A proline on a helical stretch, its nonpolar ring next to a leucine, is the landmark of this site on a putative monooxygenase from Thermomonosporaceae. Alanines and serines lie nearby, with charged residues around the edges.

The target sequence was: MVRTVLKMRVREGCEGAFEDAWAEAAPKIRAHAGLLGQSLLREKDQPRTYMIMADWETVAHLEAFENSPVRQALSASLTPLREAAQKTILDDVGAREPAAPHGRNAQS

The starting design, a 72-residue minibinder, was: SEREEVERLLRRLRREIERMRREFPDPNLELSFEAFERLFLRMARRGADPAVLVRIFREYVRFIREERRRGR

Here is the predicted structure of the unmutated complex.
């Protein structure tokens, strides 16, 4: 399992458009192979600071999405609406989370 | 009027997208053009400030040119 965190500072006045652009793209991203989950979050005390979190089965799935027209369209929609962006790609390097009782967690 | 200014921006947007299609034919960019046009139209219809629309248009053109340069 690989996690991406994309933290973004949205331009003043563009918050609604940003959320709309995400909502339009999310179903198309969900259709990509290997996506385990995704969410759009906003910091409670900094209302123009947003994060997109996504979990992927493998790096190969993430890389296929990264090179896809869906990803390019999302970037084209979001980039004009934001002042800054930082992407972090995370591995699980610590303890394995307690697994599903009937086998390997779909997971980790 | 404000409506006339928005209509001029929309015509300019469509001309620039068509120009970029000719200069950089790329099937992967077509979804990008469509997505941005829908976003731009939605903001305009909701009464976004023309100055914001101009800024976002300029940022989009810059983004596409950077993506092309990086893909070379």
């Amino acid at each position: 399992m690989v996690r991406t965190v994309l933290k973004m500072r949205v331009r003043e006045g563009c918050e609604g458009a940003f959320e709309d652009a995400w909502a339009e793209a999310a179903p198309k991203i969900r259709a990509h192979a290997g996506l385990l989950g995704q969410s759009l979050l906003r910091e409670k005390d900094q209302p123009r600071t947003y994060m997109i979190m996504a979990d992927w089965e493998t790096v190969a799935h993430l890389e296929a999405f990264e090179n896809s027209p869906v990803r390019q369209a999302l970037s084209a929609s979001l980039t004009p609406l934001r002042e800054a962006a930082q992407k972090t790609i995370l591995d699980d390097v610590g303890a394995r989370e307690p697994a599903a009782p009937h086998g390997r967690n779909a997971q980790s | 009027s404000e409506r006339e200014e928005v209509e001029r921006l929309l015509r300019r947007l469509r001309r620039e997208i068509e120009r970029m299609r000719r200069e950089f034919p790329d099937p992967n960019l077509e979804l990008s053009f469509e997505a941005f046009e829908r976003l731009f139209l939605r903001m305009a219809r909701r009464g976004a400030d023309p100055a914001v629309l101009v800024r976002i248009f300029r940022e989009y053109v810059r983004f596409i040119r950077e993506e092309r340069r990086r893909g070379r």

All structures and changes in binding described here were predicted by computer, and none was measured. At the start, the binder's second helix ran from the target's P69 across A17, S77 and L81 to the acidic D20 and E24. Its third helix lay over the target's A76, P80 and R11. Each mutant was made from the best design so far, called the template, and compared with it.

The first mutant, L to F at position 39, scored far below the template. The leucine had rested against the target's A17, S77 and L81, and with phenylalanine the binder could not be placed reliably. A rigid aromatic ring was probably too bulky for that space.

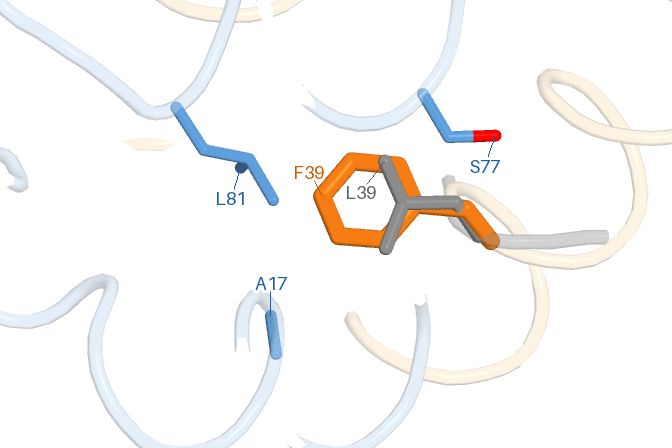
L to F at binder position 39 beside target A17, S77 and L81, with the old side chain gray, the new one orange and target residues blue. Only one of the repeated predictions is pictured each time, with dashes for its possible hydrogen bonds; the text follows the consensus of the predictions, so the two can differ.

M to I at position 43, together with F to W at position 63, was computed to be unfavorable. M43 had touched the target's A17, and F63 had covered S75, A76 and T79. No dependable binding mode emerged. Either the branching of isoleucine or the size of tryptophan may have disturbed the fit.

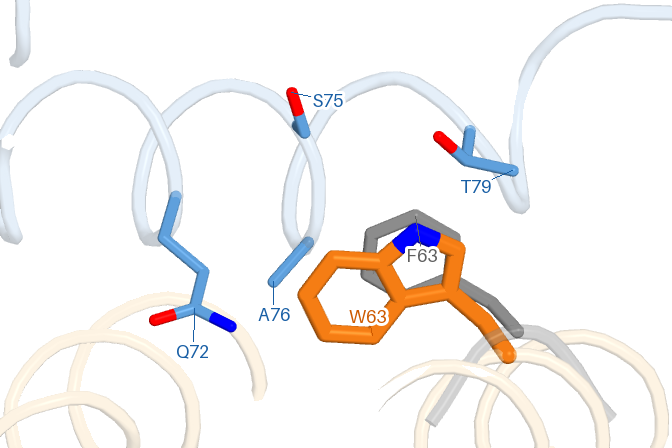
F to W at position 63, with target Q72, S75, A76 and T79.

With I to V at position 56 and E to R at position 59, the modelled interface improved. The smaller valine kept isoleucine's contacts with the target's P80 and L81. Position 59 gave up a salt bridge to the target's R11, but the arginine lay against R11 and P80 and formed a hydrogen bond to the P80 backbone. Farther off, the binder's L31 gained target V70 and A73, and its S32 also reached A73. These gains may have outweighed the repulsion between the arginines. Both mutations entered the template.

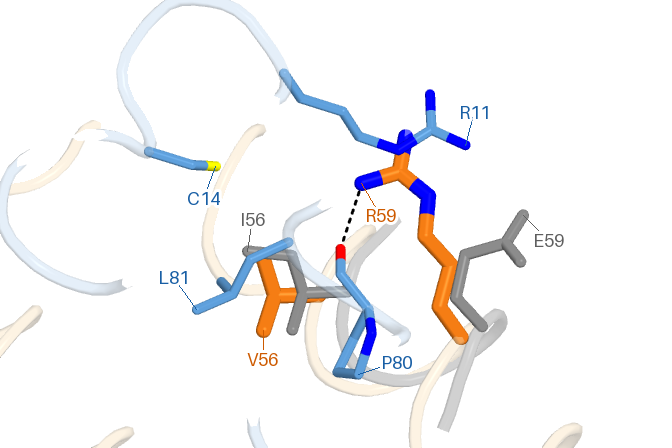
I to V at position 56 and E to R at position 59, with target R11, C14, P80 and L81.

A mutant combining R to P at position 42 with V to M at position 56 was predicted to bind far worse. R42 had leaned on the target's D20, and V56 on P80 and L81, but the mutant's position on the target was uncertain. Proline lacks the backbone NH that a helix needs, making it the likelier culprit, although the longer methionine could also have contributed.

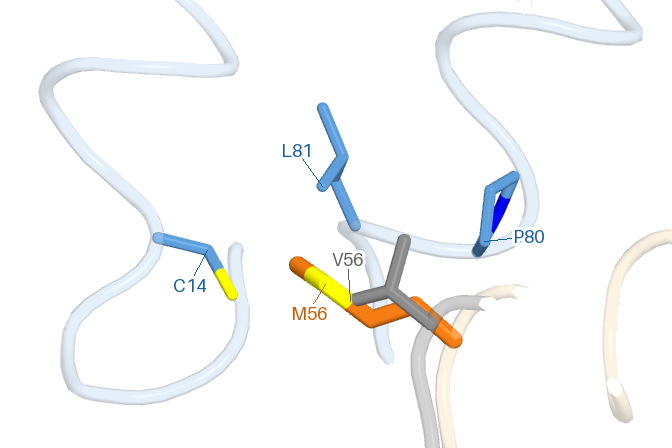
V to M at position 56, with target C14, P80 and L81.

R to E at position 38 plus F to Q at position 63 was greatly inferior by the score, and gave no trustworthy complex. R38 had formed a salt bridge with the target's E24 while sitting near its like-charged K28. Glutamate would suit that lysine but repel E24, and glutamine removed the ring that had covered target S75, A76 and T79. Either loss could have mattered.

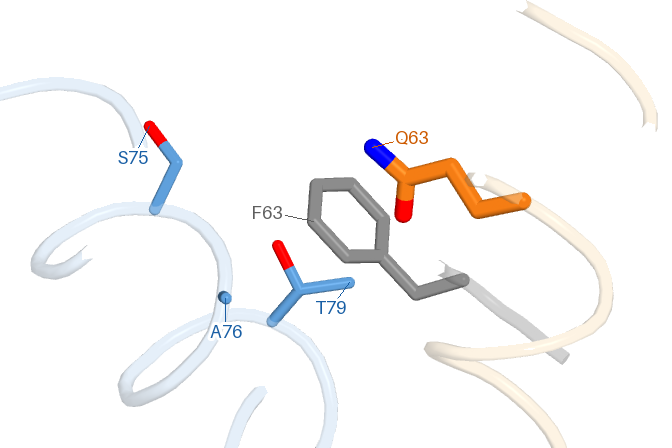
F to Q at position 63, with target S75, A76 and T79.

The modelled interface deteriorated sharply with Y to R at position 60. The tyrosine had rested on the target's A76, whereas the arginine mutant had no well-defined placement. A flexible, charged side chain was presumably a poor partner for alanine's methyl group.

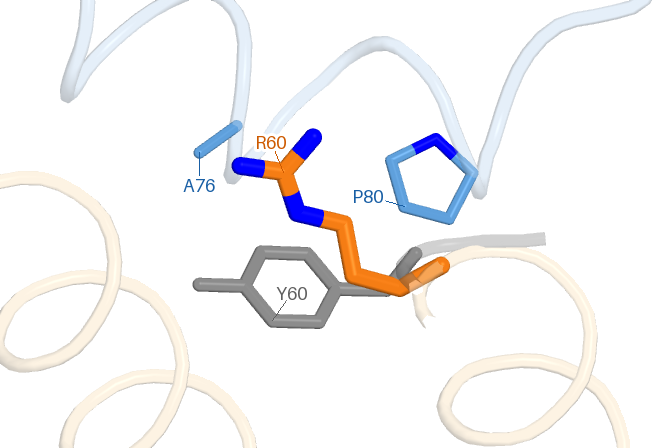
Y to R at position 60, with target A76 and P80.

N to D at position 28, paired with F to H at position 63, scored above the template. Aspartate stayed against the target's P69, as asparagine had. Histidine kept a flat ring on target A76 and T79 but no longer reached S75, and the binder's L31 lost target V70. These contacts did not explain the gain, and neither mutation was tested alone. Both were carried forward.

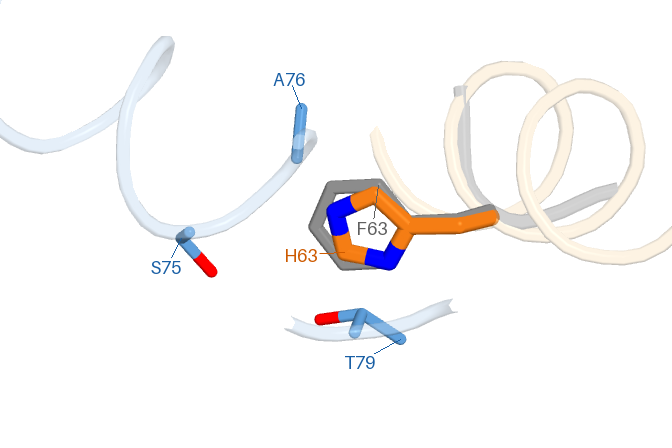
F to H at position 63, with target S75, A76 and T79.

The next mutant carried S to Y at position 32, R to Y at position 38, R to I at position 59 and E to T at position 67, and was computed to be strongly unfavorable. The binder shifted, with position 32 moving from the target's A73 to A76. Y38 touched target E24 without the former salt bridge, and I59 kept P80 but lost its backbone hydrogen bond and the R11 contact. Position 67 made no lasting contact in either form. Elsewhere, the binder's D28, L39 and M43 left target P69, A17 and L81, respectively. New contacts from L39 to target A21 and from Y60 to target S77 apparently did not compensate.

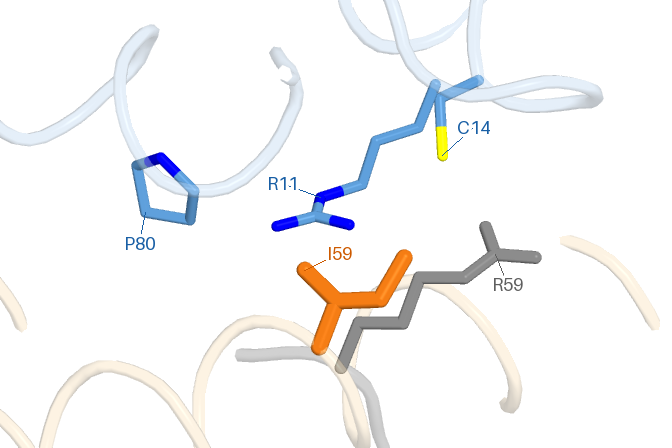
R to I at position 59, with target R11, C14 and P80.

R to Q at position 42 with V to S at position 56 fell far below the template in score, and the docking was unreliable. Glutamine removed a positive charge beside the target's D20, while serine put a small polar group where valine had met P80 and L81. Both substitutions were compatible with a helix, so the altered chemistry at either contact was a plausible cause.

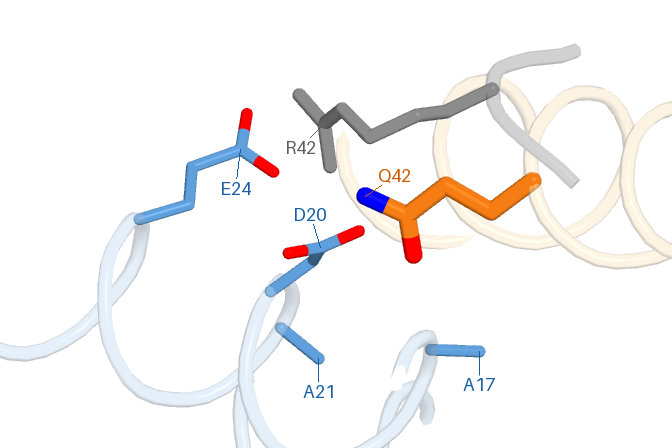
R to Q at position 42, with target A17, D20, A21 and E24.

Much worse binding was predicted for L to Q at position 29 combined with I to K at position 64. L29 had only grazed the target's Q72, and I64 its A76, yet the mutant found no convincing placement. Such light contacts hardly accounted for the result. These nonpolar residues may instead have supported the binder's own fold.

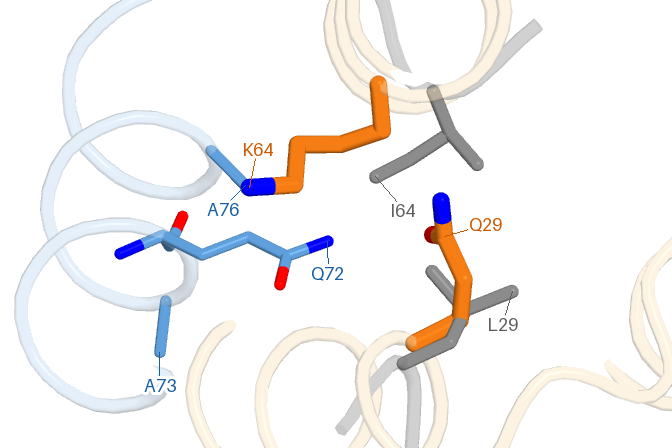
I to K at position 64 and L to Q at position 29, with target Q72, A73 and A76.

A mutant with D to E at position 28, L to I at position 31, R to K at position 59 and I to F at position 64 was inferior by the score. E28 still met the target's P69, but I31 only brushed P69 and A73, where leucine had sat firmly on P69. K59 retained target P80 while losing R11 and the backbone hydrogen bond, and F64 lost the faint touch on target A76. Several small losses may have added up.

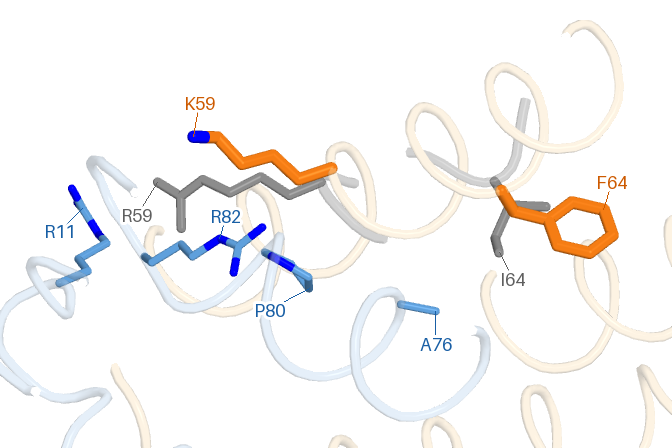
R to K at position 59 and I to F at position 64, with target R11, A76, P80 and R82.

On its own, D to I at position 28 made the modelled interface deteriorate greatly. The side chain's contact moved from the target's P69 to Q72, and the binder's M43 lost target L81. A small polar residue seemed to suit this spot near the start of the helix better than a branched nonpolar one.

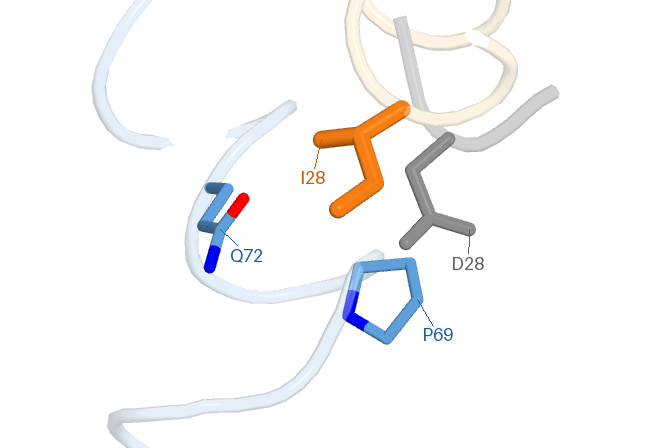
D to I at position 28, with target P69 and Q72.

D to H at position 28 together with F to L at position 36 also scored far below the template. Histidine kept the target's P69, but leucine lost phenylalanine's light contact with S77 and P80, and the binder's L39 left target A17. The binder's S32 gained a hydrogen bond to the backbone of target Q72, while R42 and R46 picked up target E24 and G16, respectively. Extra contacts at the edges apparently could not offset a looser center.

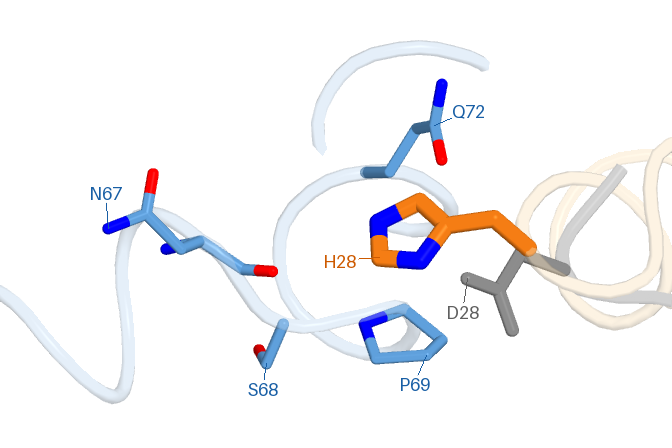
D to H at position 28, with target N67, S68, P69 and Q72.

L to A at position 39 plus I to L at position 64 was computed to be highly unfavorable, leaving the binding mode unresolved. Alanine was probably too short to span the target's A17, S77 and L81. Along with the phenylalanine result, this suggested a space sized for leucine, though the mutation at 64, which had skimmed target A76, could have shared the blame.

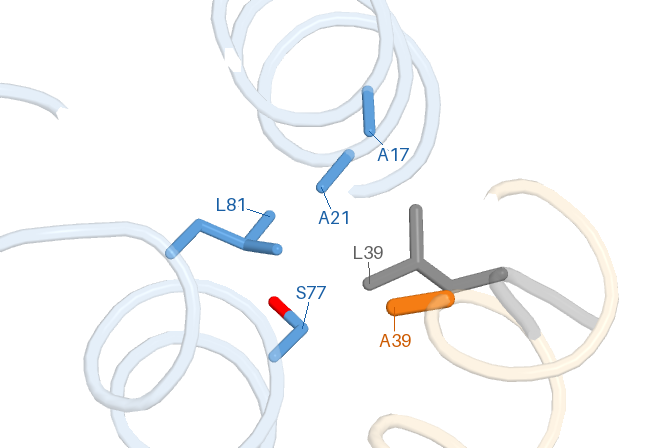
L to A at position 39, with target A17, A21, S77 and L81.

The mutant with Y to F at position 60 was predicted to bind better. Without its hydroxyl, the ring stayed on the target's A76 but no longer touched P80. The binder's L31 regained target V70, while S32 lost target A73 and V56 lost target P80. The contacts offered no clear explanation, but since arginine had fared so badly here, this position appeared to favor a nonpolar ring. F60 joined the template.

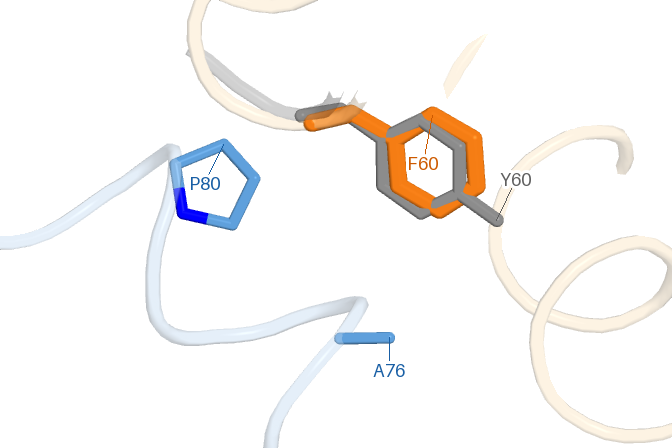
Y to F at position 60, with target A76 and P80.

D to P at position 49, V to L at position 52, V to G at position 54 and R to S at position 58 were together superior by the score. None of the old residues had held a steady contact with the target. Among the new ones only L52 did, its longer side chain reaching the target's C14. That may have helped, as might the proline by stiffening a binder loop, but the effects could not be separated. All four were kept.

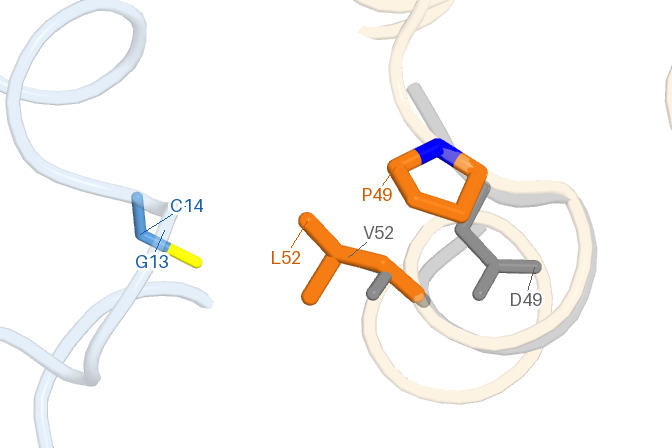
V to L at position 52 and D to P at position 49, with target G13 and C14.

A to S at position 48 with G to K at position 71 scored about level with the template, which was retained. Loop position 48 stayed clear of the target, and the new lysine only skimmed the target's Q72, consistent with both lying outside the main interface.

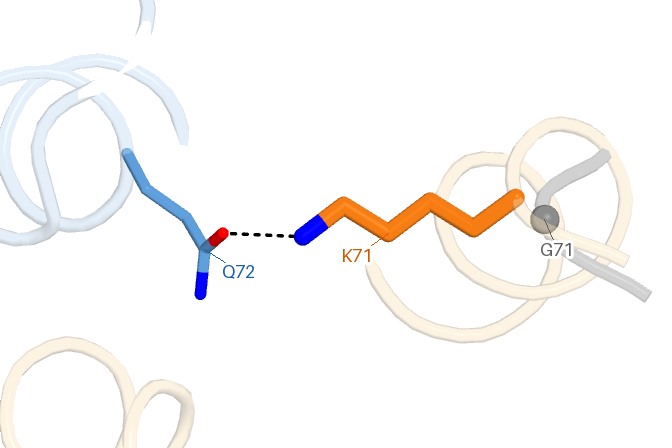
G to K at position 71, with target Q72.

With L to V at position 29 and L to F at position 31, the modelled interface deteriorated. Position 29 had no steady target contact before or after, and F31 lay on the target's P69 as leucine had. The contacts left the decline unexplained, though valine's weaker preference for helices might have played a part.

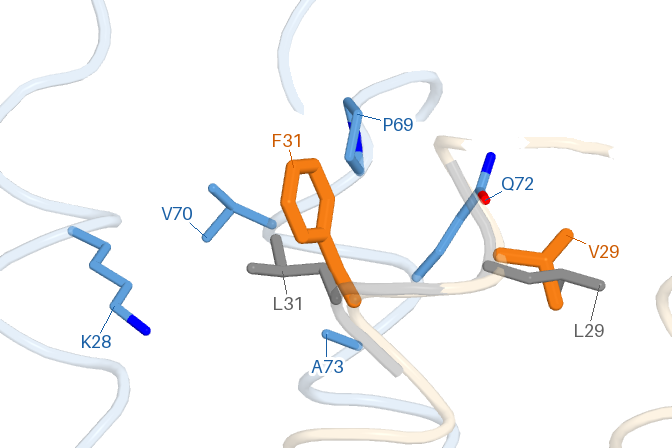
L to F at position 31 and L to V at position 29, with target K28, P69, V70, Q72 and A73.

R to E at position 55 combined with R to E at position 62 left predicted binding essentially unchanged. Neither arginine had been in steady contact with the target. E55 formed a salt bridge with the target's R11, while E62 stayed clear. The binder's L52 gained target G13, but R59 lost its hydrogen bond to the backbone of target P80, so gains and losses may have cancelled. The mutations were not adopted.

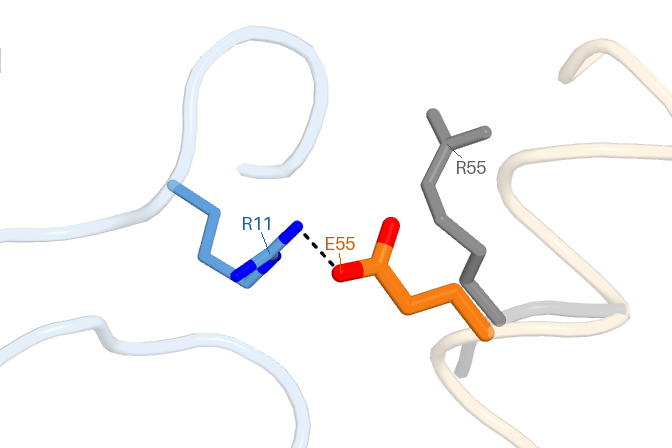
R to E at position 55, with target R11.

The best design overall scored far above the start and had a confidently modelled interface. It carried D28, P49, L52, G54, V56, S58, R59, F60 and H63.

Its sequence was: SEREEVERLLRRLRREIERMRREFPDPDLELSFEAFERLFLRMARRGAPPALLGRVFSRFVRHIREERRRGR

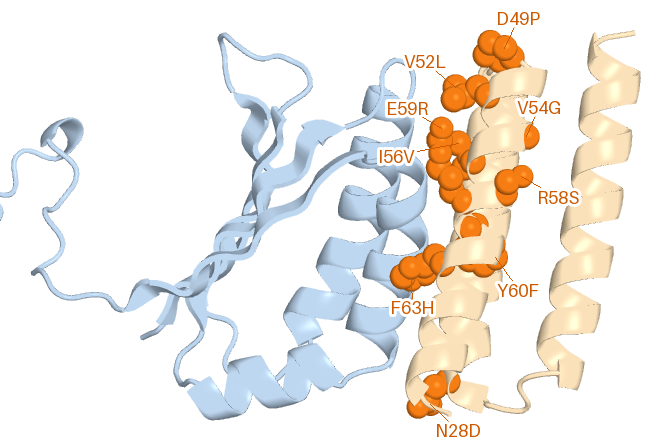
The final complex, with the target pale blue, the binder pale orange and side chains that differ from the start as orange spheres.

For this target, the predictions favored a closely fitted nonpolar center: binder L39 against target A17, S77 and L81, flanked by M43 on A17 and L81, F36 on P80, V56 on L81 and F60 on A76. The evidence was clearest for leucine at 39 and phenylalanine at 60, where single mutations were tested. Around this center, the best model placed binder arginines 38, 42 and 46 along the target's acidic D20 and E24, and R59 at the backbone of target P80, despite the neighboring R11. It also had the small polar D28 and the aliphatic L31 at target P69, a compact H63 ring over A76 and T79, and L52 reaching C14.

The predictions argued against an aromatic ring at binder position 39, a positive charge at 60 and isoleucine at 28. Less certainly, because other mutations came with them, they discouraged shrinking 39, removing the arginines at 38, 42 or 59, placing proline within the second helix, and making 29, 56 or 64 polar.